Substitutions in a minibinder against Thioredoxin domain-containing protein 9

The target was Thioredoxin domain-containing protein 9.

Target sequence: MAVNIQAAVARNLLEASKVIEEQIDAEIEKLDKLADEDLEGLRQKRLDAMKKYEKKKREWLEKGHGEYTELTSEPEFFEACKGSEDVVVHFFRESTFRCKIVDKHLAILAQKHLETRFCKISVDRAPFLCDRMKIRVLPTIVLFKDFKSKDFIIGFDDLGGVDDFSTEMLEWRIARAHVIRYSGDLSVPPTEGTKERRPMLNVERKTIRGRAGDDSDDDE

Starting binder sequence: MSKEEIREKLFDFLREKVLGSELGVYFEIFMGVFGYDDDLEAFIQNLDEMEELAENALWFYQNFGDQEDEEVREGIEELKELLEEIRKQQ

This is the structural model for those sequences.
């Protein structure tokens, strides 16, 4: 009769369901066990990382990190690269105003990022380095990790092409070479380096002719 | 001298006199600073690259080597001779 076949099918479905439930329960217990083991491992890794960081911080301070210093010779530059895992070097000239803008930002970043040596060298004292690294535009900032040049920041094009870029914009650009610790999103520049220093459009609207108060059209 | 003979002499010089000395530390730093690969022999294949390497080695000898040391002075002269041979082939 059709009833007996239906009863047999229903019984088989219940047995399969029970087997599936038991398999699911076993898998859940396995995942819970793995989660507990992962949590304990994470706690130990965190503790070890904290101890390593405090030791590194002391080492960095003993090396003189935290200050933005001038290298006085090319041999001194190679000593800096030997002594520090991450190095930021500003190639500058005293007569170049934009280099002084960079100095201001790097002095701030040097105090914030103890993990990295921040320094500068005058191109007048670095003919060999400038020739071999093709440094032609000032300012140029070269980013080193483990003795290797990782990136070049040439002028201000990558910083919004303006003189009044923020310290945060430069920090983000440096962080993209992985030479400083950075908590933000490396794929998105910080709000375009916004210090709200563009009210000049409003001022120019009020002067409306723009002839006597115009922005200089320099090709800097 | 052939390009391969110059190359062998340059790497023999570097291996025997630079990499086995305190200058070798600075030369390794130089390699990283200027983007050279860890495998220098695979990295340097043509005369322009050999010239650059020899010029940089000469610079390191002149700036980090004790000029009162006879081996340093001899190394400088050997590098100058290698540079002359490289430039003849260019």
């Amino acid at each position: 009769m059709a009833v007996n076949i239906q009863a047999a099918v229903a019984r088989n479905l219940l047995e399969a369901s029970k087997v599936i439930e038991e398999q699911i329960d076993a898998e859940i217990e396995k995942l819970d066990k793995l989660a507990d083991e992962d949590l304990e491992g994470l706690r130990q890794k965190r503790l070890d990382a904290m101890k390593k960081y405090e030791k590194k911080k002391r080492e960095w301070l003993e090396k003189g990190h935290g200050e933005y210093t001038e290298l006085t010779s090319e041999p001194e530059f190679f000593e800096a690269c030997k002594g520090s895992e991450d190095v930021v070097v500003h190639f500058f000239r005293e007569s170049t105003f934009r280099c002084k803008i960079v100095d201001k930002h790097l002095a701030i970043l040097a105090q914030k990022h103890l993990e990295t040596r921040f320094c500068k060298i005058s191109v007048d004292r670095a003919p060999f380095l400038c020739d071999r690294m093709k440094i032609r535009v000032l300012p140029t900032i070269v980013l080193f990790k483990d003795f290797k040049s990782k990136d070049f920041i040439i002028g201000f094009d990558d910083l919004g092409g303006v003189d009044d870029f923020s310290t945060e914009m430069l920090e983000w650009r440096i962080a993209r070479a992985h030479v400083i610790r950075y908590s933000g999103d490396l794929s998105v520049p910080p709000t375009e380096g916004t210090k709200e220093r563009r009210p000049m459009l409003n001022v120019e609207r009020k002067t409306i002719r723009g002839r006597a108060g115009d922005d200089s059209d320099d090709d800097e | 001298m052939s390009k391969e003979e110059i190359r062998e002499k340059l790497f023999d010089f570097l291996r025997e006199k630079v990499l086995g000395s305190e200058l070798g530390v600075y030369f390794e730093i130089f390699m990283g600073v200027f983007g050279y690969d860890d495998d220098l022999e695979a990295f340097i294949q043509n005369l322009d690259e050999m010239e650059e390497l020899a010029e940089n080695a000469l610079w390191f000898y002149q700036n980090f080597g004790d000029q009162e040391d006879e081996e340093v002075r001899e190394g400088i002269e050997e590098l100058k001779e290698l540079l002359e041979e490289i430039r003849k082939q260019q």

All structures and outcomes described here were predicted by computation, and none has been checked by experiment.

The first design combined Asp38→Ser/Asn56→Arg/Phe60→Trp. In the starting binder, the loop residue Asp38 formed a salt bridge with target Lys148. On helix 3, Asn56 lay against target Phe128 and Arg132, hydrogen-bonding to the latter, and Phe60 touched target Phe78. The result was a large predicted loss of affinity relative to the start. The binder could not be placed reliably, perhaps because a salt bridge was removed and a positive charge introduced beside target Arg132.

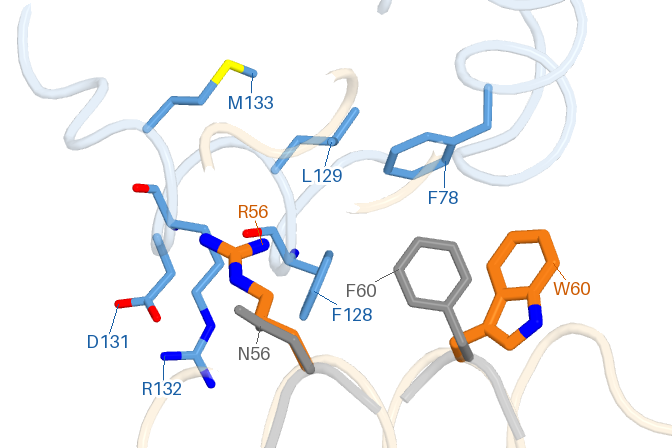
Asn56→Arg/Phe60→Trp overlaid on the starting pose near target Phe78, Phe128 and Arg132, with old side chains gray, new ones orange and target residues blue. These views use one predicted model apiece and draw its polar contacts as dashes; the description keeps to bonds found in a majority of the models.

Ile29→Tyr/Gly32→Phe/Phe60→Val altered binder helices 2 and 3. Ile29 had rested against target Lys82 and Phe147, Gly32 had shared a backbone hydrogen bond with target Ser149, and Phe60 had met target Phe78. Predicted affinity stayed about level with the start. Tyr29 kept the same partners, but Phe32 only grazed the target, Val60 had no lasting contact, and binder Val25 and Tyr26 lost packing. Either those contacts mattered little or opposing effects cancelled.

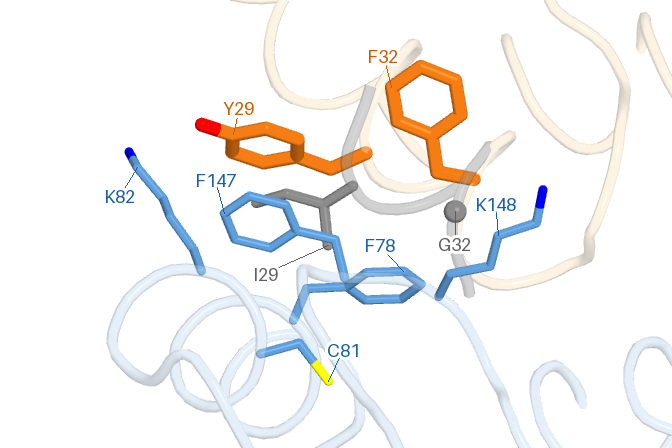
Ile29→Tyr/Gly32→Phe beside target Lys82, Phe147 and Lys148.

Val33→Tyr replaced a helix 2 residue whose side chain sat against target Phe77 and Phe144 while its backbone hydrogen-bonded to target Phe147 and Ser149. This design was expected to be a weaker binder than the start. No dependable bound arrangement emerged, and a plausible explanation is that a position held so close by its backbone has little room for an aromatic ring.

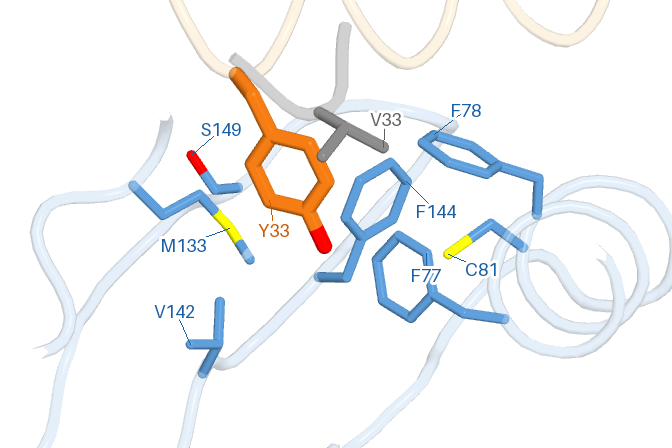
Val33→Tyr among target Phe77, Phe78, Phe144 and Ser149.

The next design carried Phe34→Trp/Gly35→Gln/Glu55→Met. Binder Phe34, at the end of helix 2, had contacted target Phe128, Arg132 and Met133. Gly35 in the following loop had no regular partner, and Glu55 on helix 3 had formed a salt bridge with target Arg132. Together the substitutions were expected to reduce affinity compared with the start. The binding geometry became uncertain, and crowding by tryptophan, a stiffer loop or the missing charge pair could each have contributed.

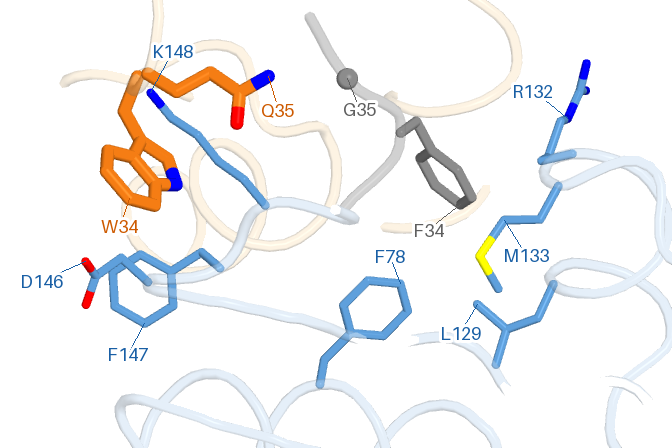
Phe34→Trp/Gly35→Gln overlaid on the starting pose near target Arg132, Met133 and Lys148.

Asn56→Arg was then made alone, removing the binder amide that touched target Phe128 and hydrogen-bonded to target Arg132. Against the start, the predicted loss was large, and the complex had no well-defined arrangement. A long, positive side chain probably fits poorly beside the target's own arginine. This substitution could have sufficed for the first design's loss, although that does not show the other two were harmless.

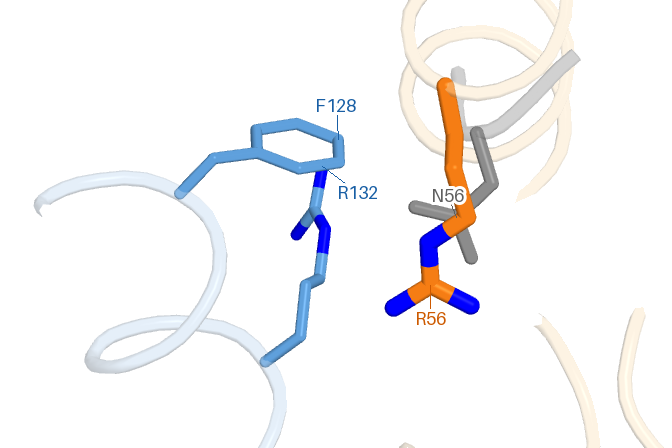
Asn56→Arg next to target Phe128 and Arg132.

Phe60→Tyr added a hydroxyl to the binder ring that leaned on target Phe78. It was expected to leave affinity essentially unchanged, so the start remained the best design so far. Tyr60 made no consistent contact, and binder Val25 and Tyr26 let go of target Lys82 and Glu79, while binder Val33 reached target Cys81. The original ring's contact seemed to be dispensable.

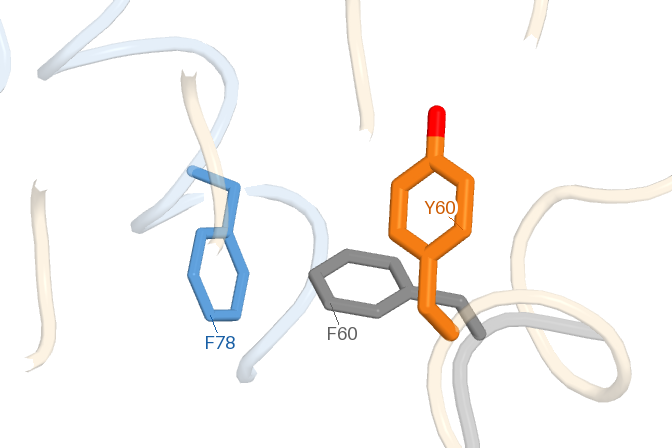
Phe60→Tyr with target Phe78.

Farther along binder helix 3, Phe64→Met exchanged a ring lying against target Pro75 and Phe78 for a flexible, unbranched side chain. This was expected to enhance affinity over the start, and it was carried forward. Met64 retained both partners, and binder Tyr26 gained a hydrogen bond to target Lys82. Methionine may have followed this nonpolar surface more easily than a rigid ring could.

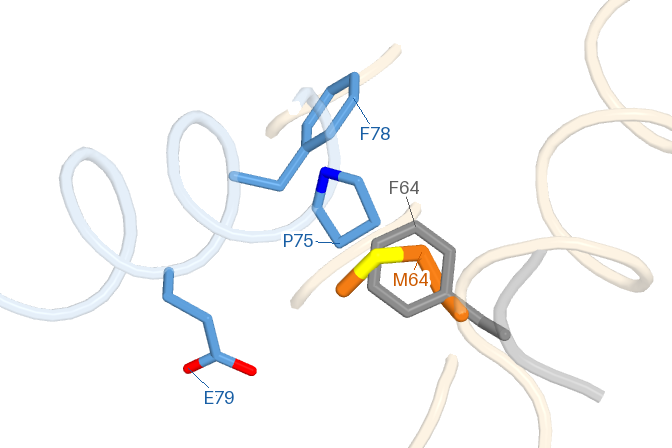
Phe64→Met beside target Pro75, Phe78 and Glu79.

Phe30→Ser shortened a helix 2 residue that, in the Met64 design, only brushed target Phe78 and Phe128. A large predicted gain made this the best design so far. Ser30 settled against target Phe78, binder Glu52 reached target Arg132, and binder Trp59 added target Pro75, although binder Phe34 lost touch with Phe78. The bulky ring had probably contributed little itself while keeping its neighbours from seating closely.

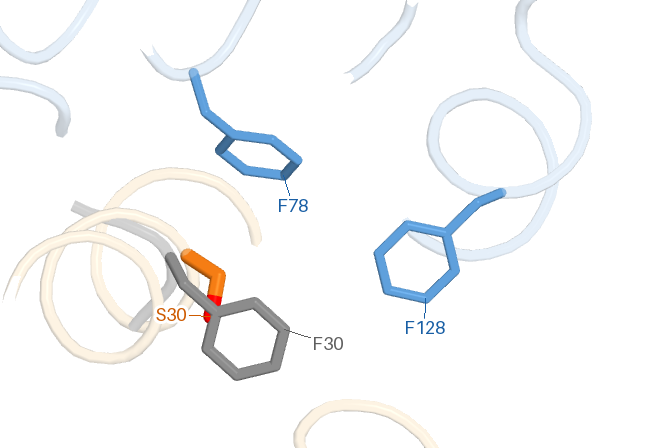
Phe30→Ser facing target Phe78 and Phe128.

With Ser30 and Met64 in place, the next design introduced Ser30→Leu/Trp59→Ile/Phe60→Arg. All three old residues touched target Phe78, and Trp59 on helix 3 also spanned target Glu74, Pro75 and Phe128. It was expected to be a much weaker binder than the best design so far, and its position on the target was unresolved. Renewed bulk at position 30, loss of the broad tryptophan ring and a charge beside an aromatic patch were all possible causes.

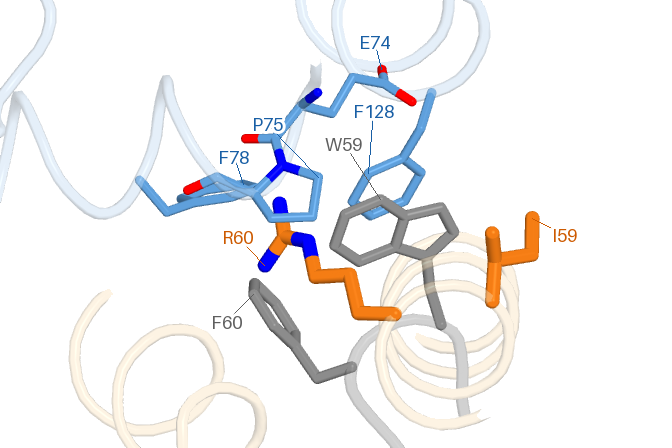
Trp59→Ile/Phe60→Arg overlaid on the earlier pose near target Glu74, Pro75, Phe78 and Phe128.

Arg15→Glu/Phe43→Val/Phe60→Leu changed two binder residues with no sustained target contact, Arg15 in helix 1 and Phe43 in a loop, along with Phe60 beside target Phe78. The combination was expected to be a stronger binder than the best design so far, and all three substitutions were kept. Leu60 still met target Phe78, while Glu15 and Val43 stayed out of the interface. Binder Val25 gained target Phe147, and binder Ile29 gained target Phe78 and Cys81. The smaller leucine may have let helix 2 sit closer, but indirect effects of the other two could not be excluded.

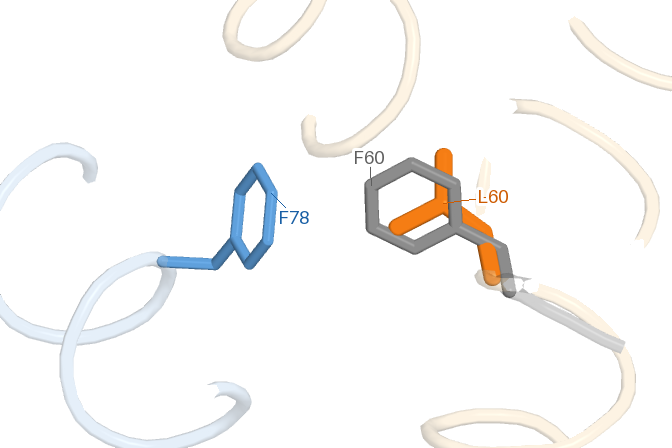
Phe60→Leu against target Phe78.

Glu52→Gln removed the charge from a helix 3 residue lying along target Arg132. Predicted affinity was much the same as for the best design so far, and Glu52 was retained. Gln52 made only a glancing contact with the arginine, suggesting that neither charge nor close packing was essential at this position.

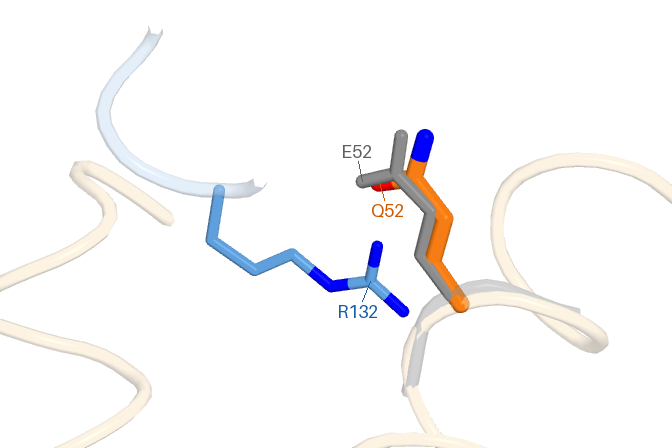
Glu52→Gln near target Arg132.

Trp59→Val put a small branched side chain in place of the binder ring covering target Glu74, Pro75, Phe78 and Phe128. The substitution was expected to reduce affinity relative to the best design so far. Val59 reached only Phe128. Binder Val25 and Ile29 also lost target Phe147 and Cys81, respectively, though binder Val33 picked up packing with Phe147. Valine was probably too small to bridge the two target helices as tryptophan had.

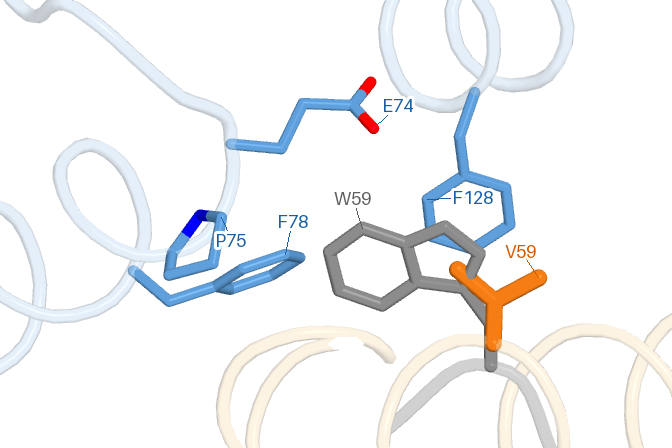
Trp59→Val with target Glu74, Pro75, Phe78 and Phe128.

Another design joined Tyr26→Asn/Val33→Tyr/Glu52→Asp. Binder Tyr26 on helix 2 had lain across target Phe78, Glu79 and Lys82, hydrogen-bonding to Glu79. The Val33 side chain had touched target Phe77 and Phe144, and Glu52 had touched target Arg132. The outcome was a predicted loss against the best design so far. Asn26 kept only the hydrogen bond, and Asp52 formed a salt bridge with Arg132. Tyr33 reached more aromatic residues but lost the backbone bond to target Phe147, while binder Val25 and Ile29 shed contacts. Tyrosine may have wedged helix 2 outward, consistent with its earlier result alone, though losing the Tyr26 ring could also have mattered.

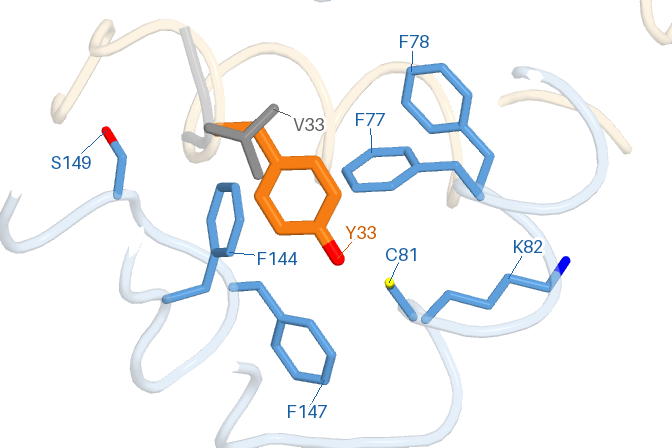
Val33→Tyr amid target Phe77, Phe78, Phe144 and Phe147.

On its own, Glu52→Asp shortened the binder acid resting on target Arg132. No appreciable change in affinity was predicted, and the best design so far stood. Here Asp52 scarcely reached the arginine. The position again appeared tolerant, which pointed to the other two substitutions as the likelier source of the preceding loss.

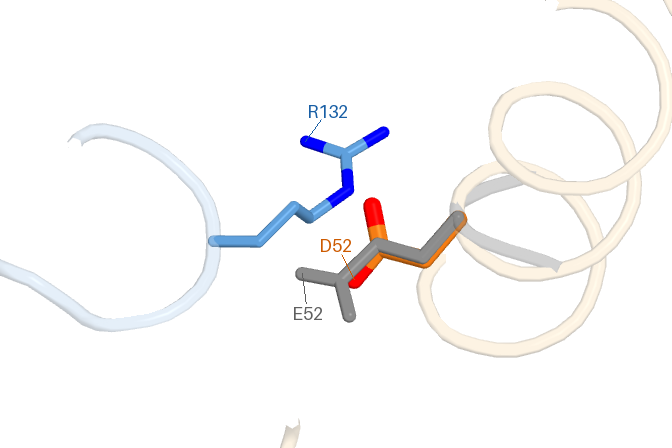
Glu52→Asp near target Arg132.

Val33→Thr introduced a hydroxyl where the binder met target Phe77 and Phe144 and made backbone hydrogen bonds to target Phe147 and Ser149. The design was expected to bind about as well as the best design so far and was not adopted. Thr33 preserved all of those interactions. Because threonine shares valine's size and branching, shape seemed to matter more here than a wholly nonpolar surface.

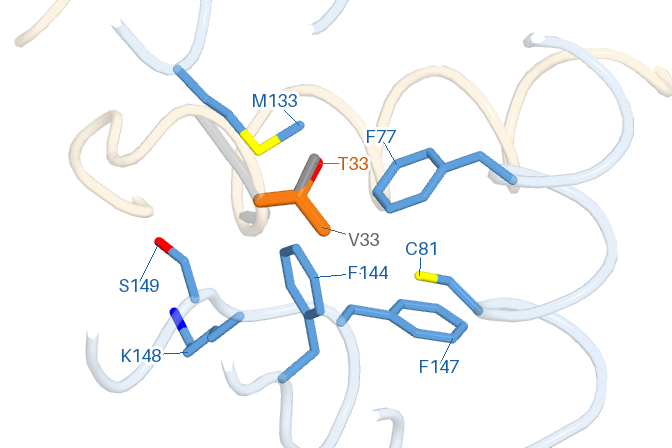
Val33→Thr among target Phe77, Phe144, Phe147 and Ser149.

Asn56→Asp placed a negative charge at the binder position that contacted target Phe128 and hydrogen-bonded to target Arg132. Predicted affinity roughly matched the best design so far, so asparagine stayed. Asp56 remained against Phe128 and formed a salt bridge with Arg132. The cost of stripping water from the acid may have offset that attraction, leaving both short side chains acceptable where arginine had not been.

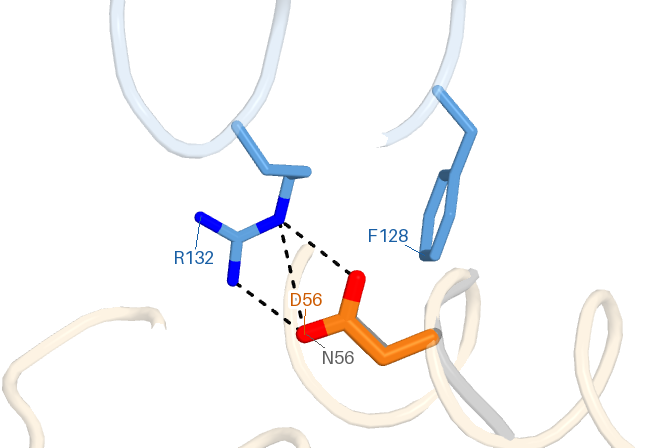
Asn56→Asp beside target Phe128 and Arg132.

Val25→Gln/Tyr26→Met/Val33→Leu altered the contact face of binder helix 2. Val25 had touched target Lys82 and Phe147, Tyr26 had covered target Phe78, Glu79 and Lys82, and Val33 had nestled against target Phe77 and Phe144. This design was expected to be a weaker binder than the best design so far. Gln25 lost Phe147, and Met26 kept its neighbours but lacked the hydrogen bond to Glu79. Leu33 held its backbone bonds and touched more of the target, while binder Leu60 parted from target Phe78. The lost interactions or the added bulk at position 33 could explain the result, but their effects were not separated.

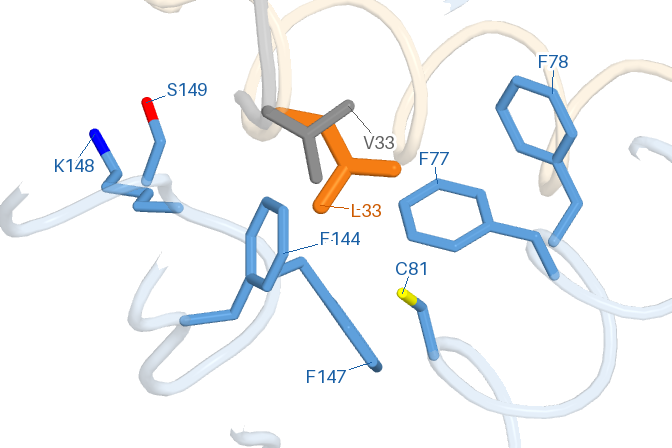
Val33→Leu among target Phe77, Phe78, Cys81, Phe144 and Phe147.

The best design overall carried Arg15→Glu/Phe30→Ser/Phe43→Val/Phe60→Leu/Phe64→Met. It was expected to be a much stronger binder than the start, and its interface was modelled with confidence.

Final binder sequence: MSKEEIREKLFDFLEEKVLGSELGVYFEISMGVFGYDDDLEAVIQNLDEMEELAENALWLYQNMGDQEDEEVREGIEELKELLEEIRKQQ

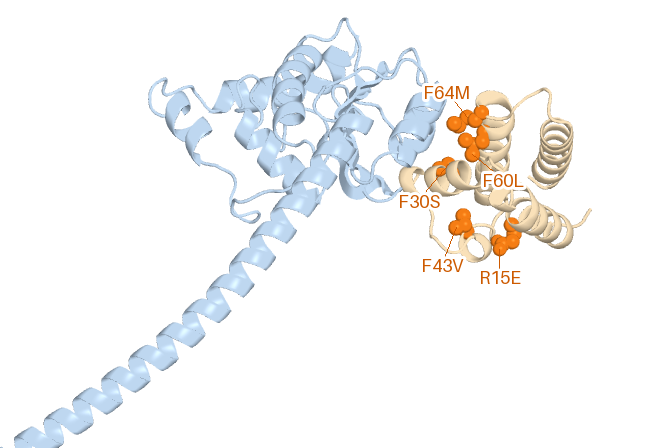
The whole final complex, with the target pale blue, the binder pale orange and side chains that differ from the start as orange spheres.

The predictions favored two binder helices fitted closely over the target's aromatic surface. Around target Phe78, they preferred a small serine at binder position 30, a flexible methionine at 64 and the broad Trp59 reaching across to target Phe128. Leucine suited position 60, although its predicted gain was shared with two other substitutions. On helix 2, they favored a compact, branched valine or threonine at 33, with backbone hydrogen bonds to target Phe147 and Ser149. Binder Val25, Tyr26, Ile29 and Phe34 supplied the surrounding packing, but none was varied alone.

Beside target Arg132, the predictions favored a short amide or acid at binder position 56 and accepted glutamate, glutamine or aspartate at 52. The best design also kept salt bridges from binder Glu55 to target Arg132 and from binder Asp38 to target Lys148, whose separate worth was not established. The binder residues they most clearly disfavored were arginine at 56, phenylalanine at 30, tyrosine at 33 and valine at 59. Designs with larger side chains at 33 lost predicted affinity even when that residue touched more of the target, so added contact alone was a poor guide to fit.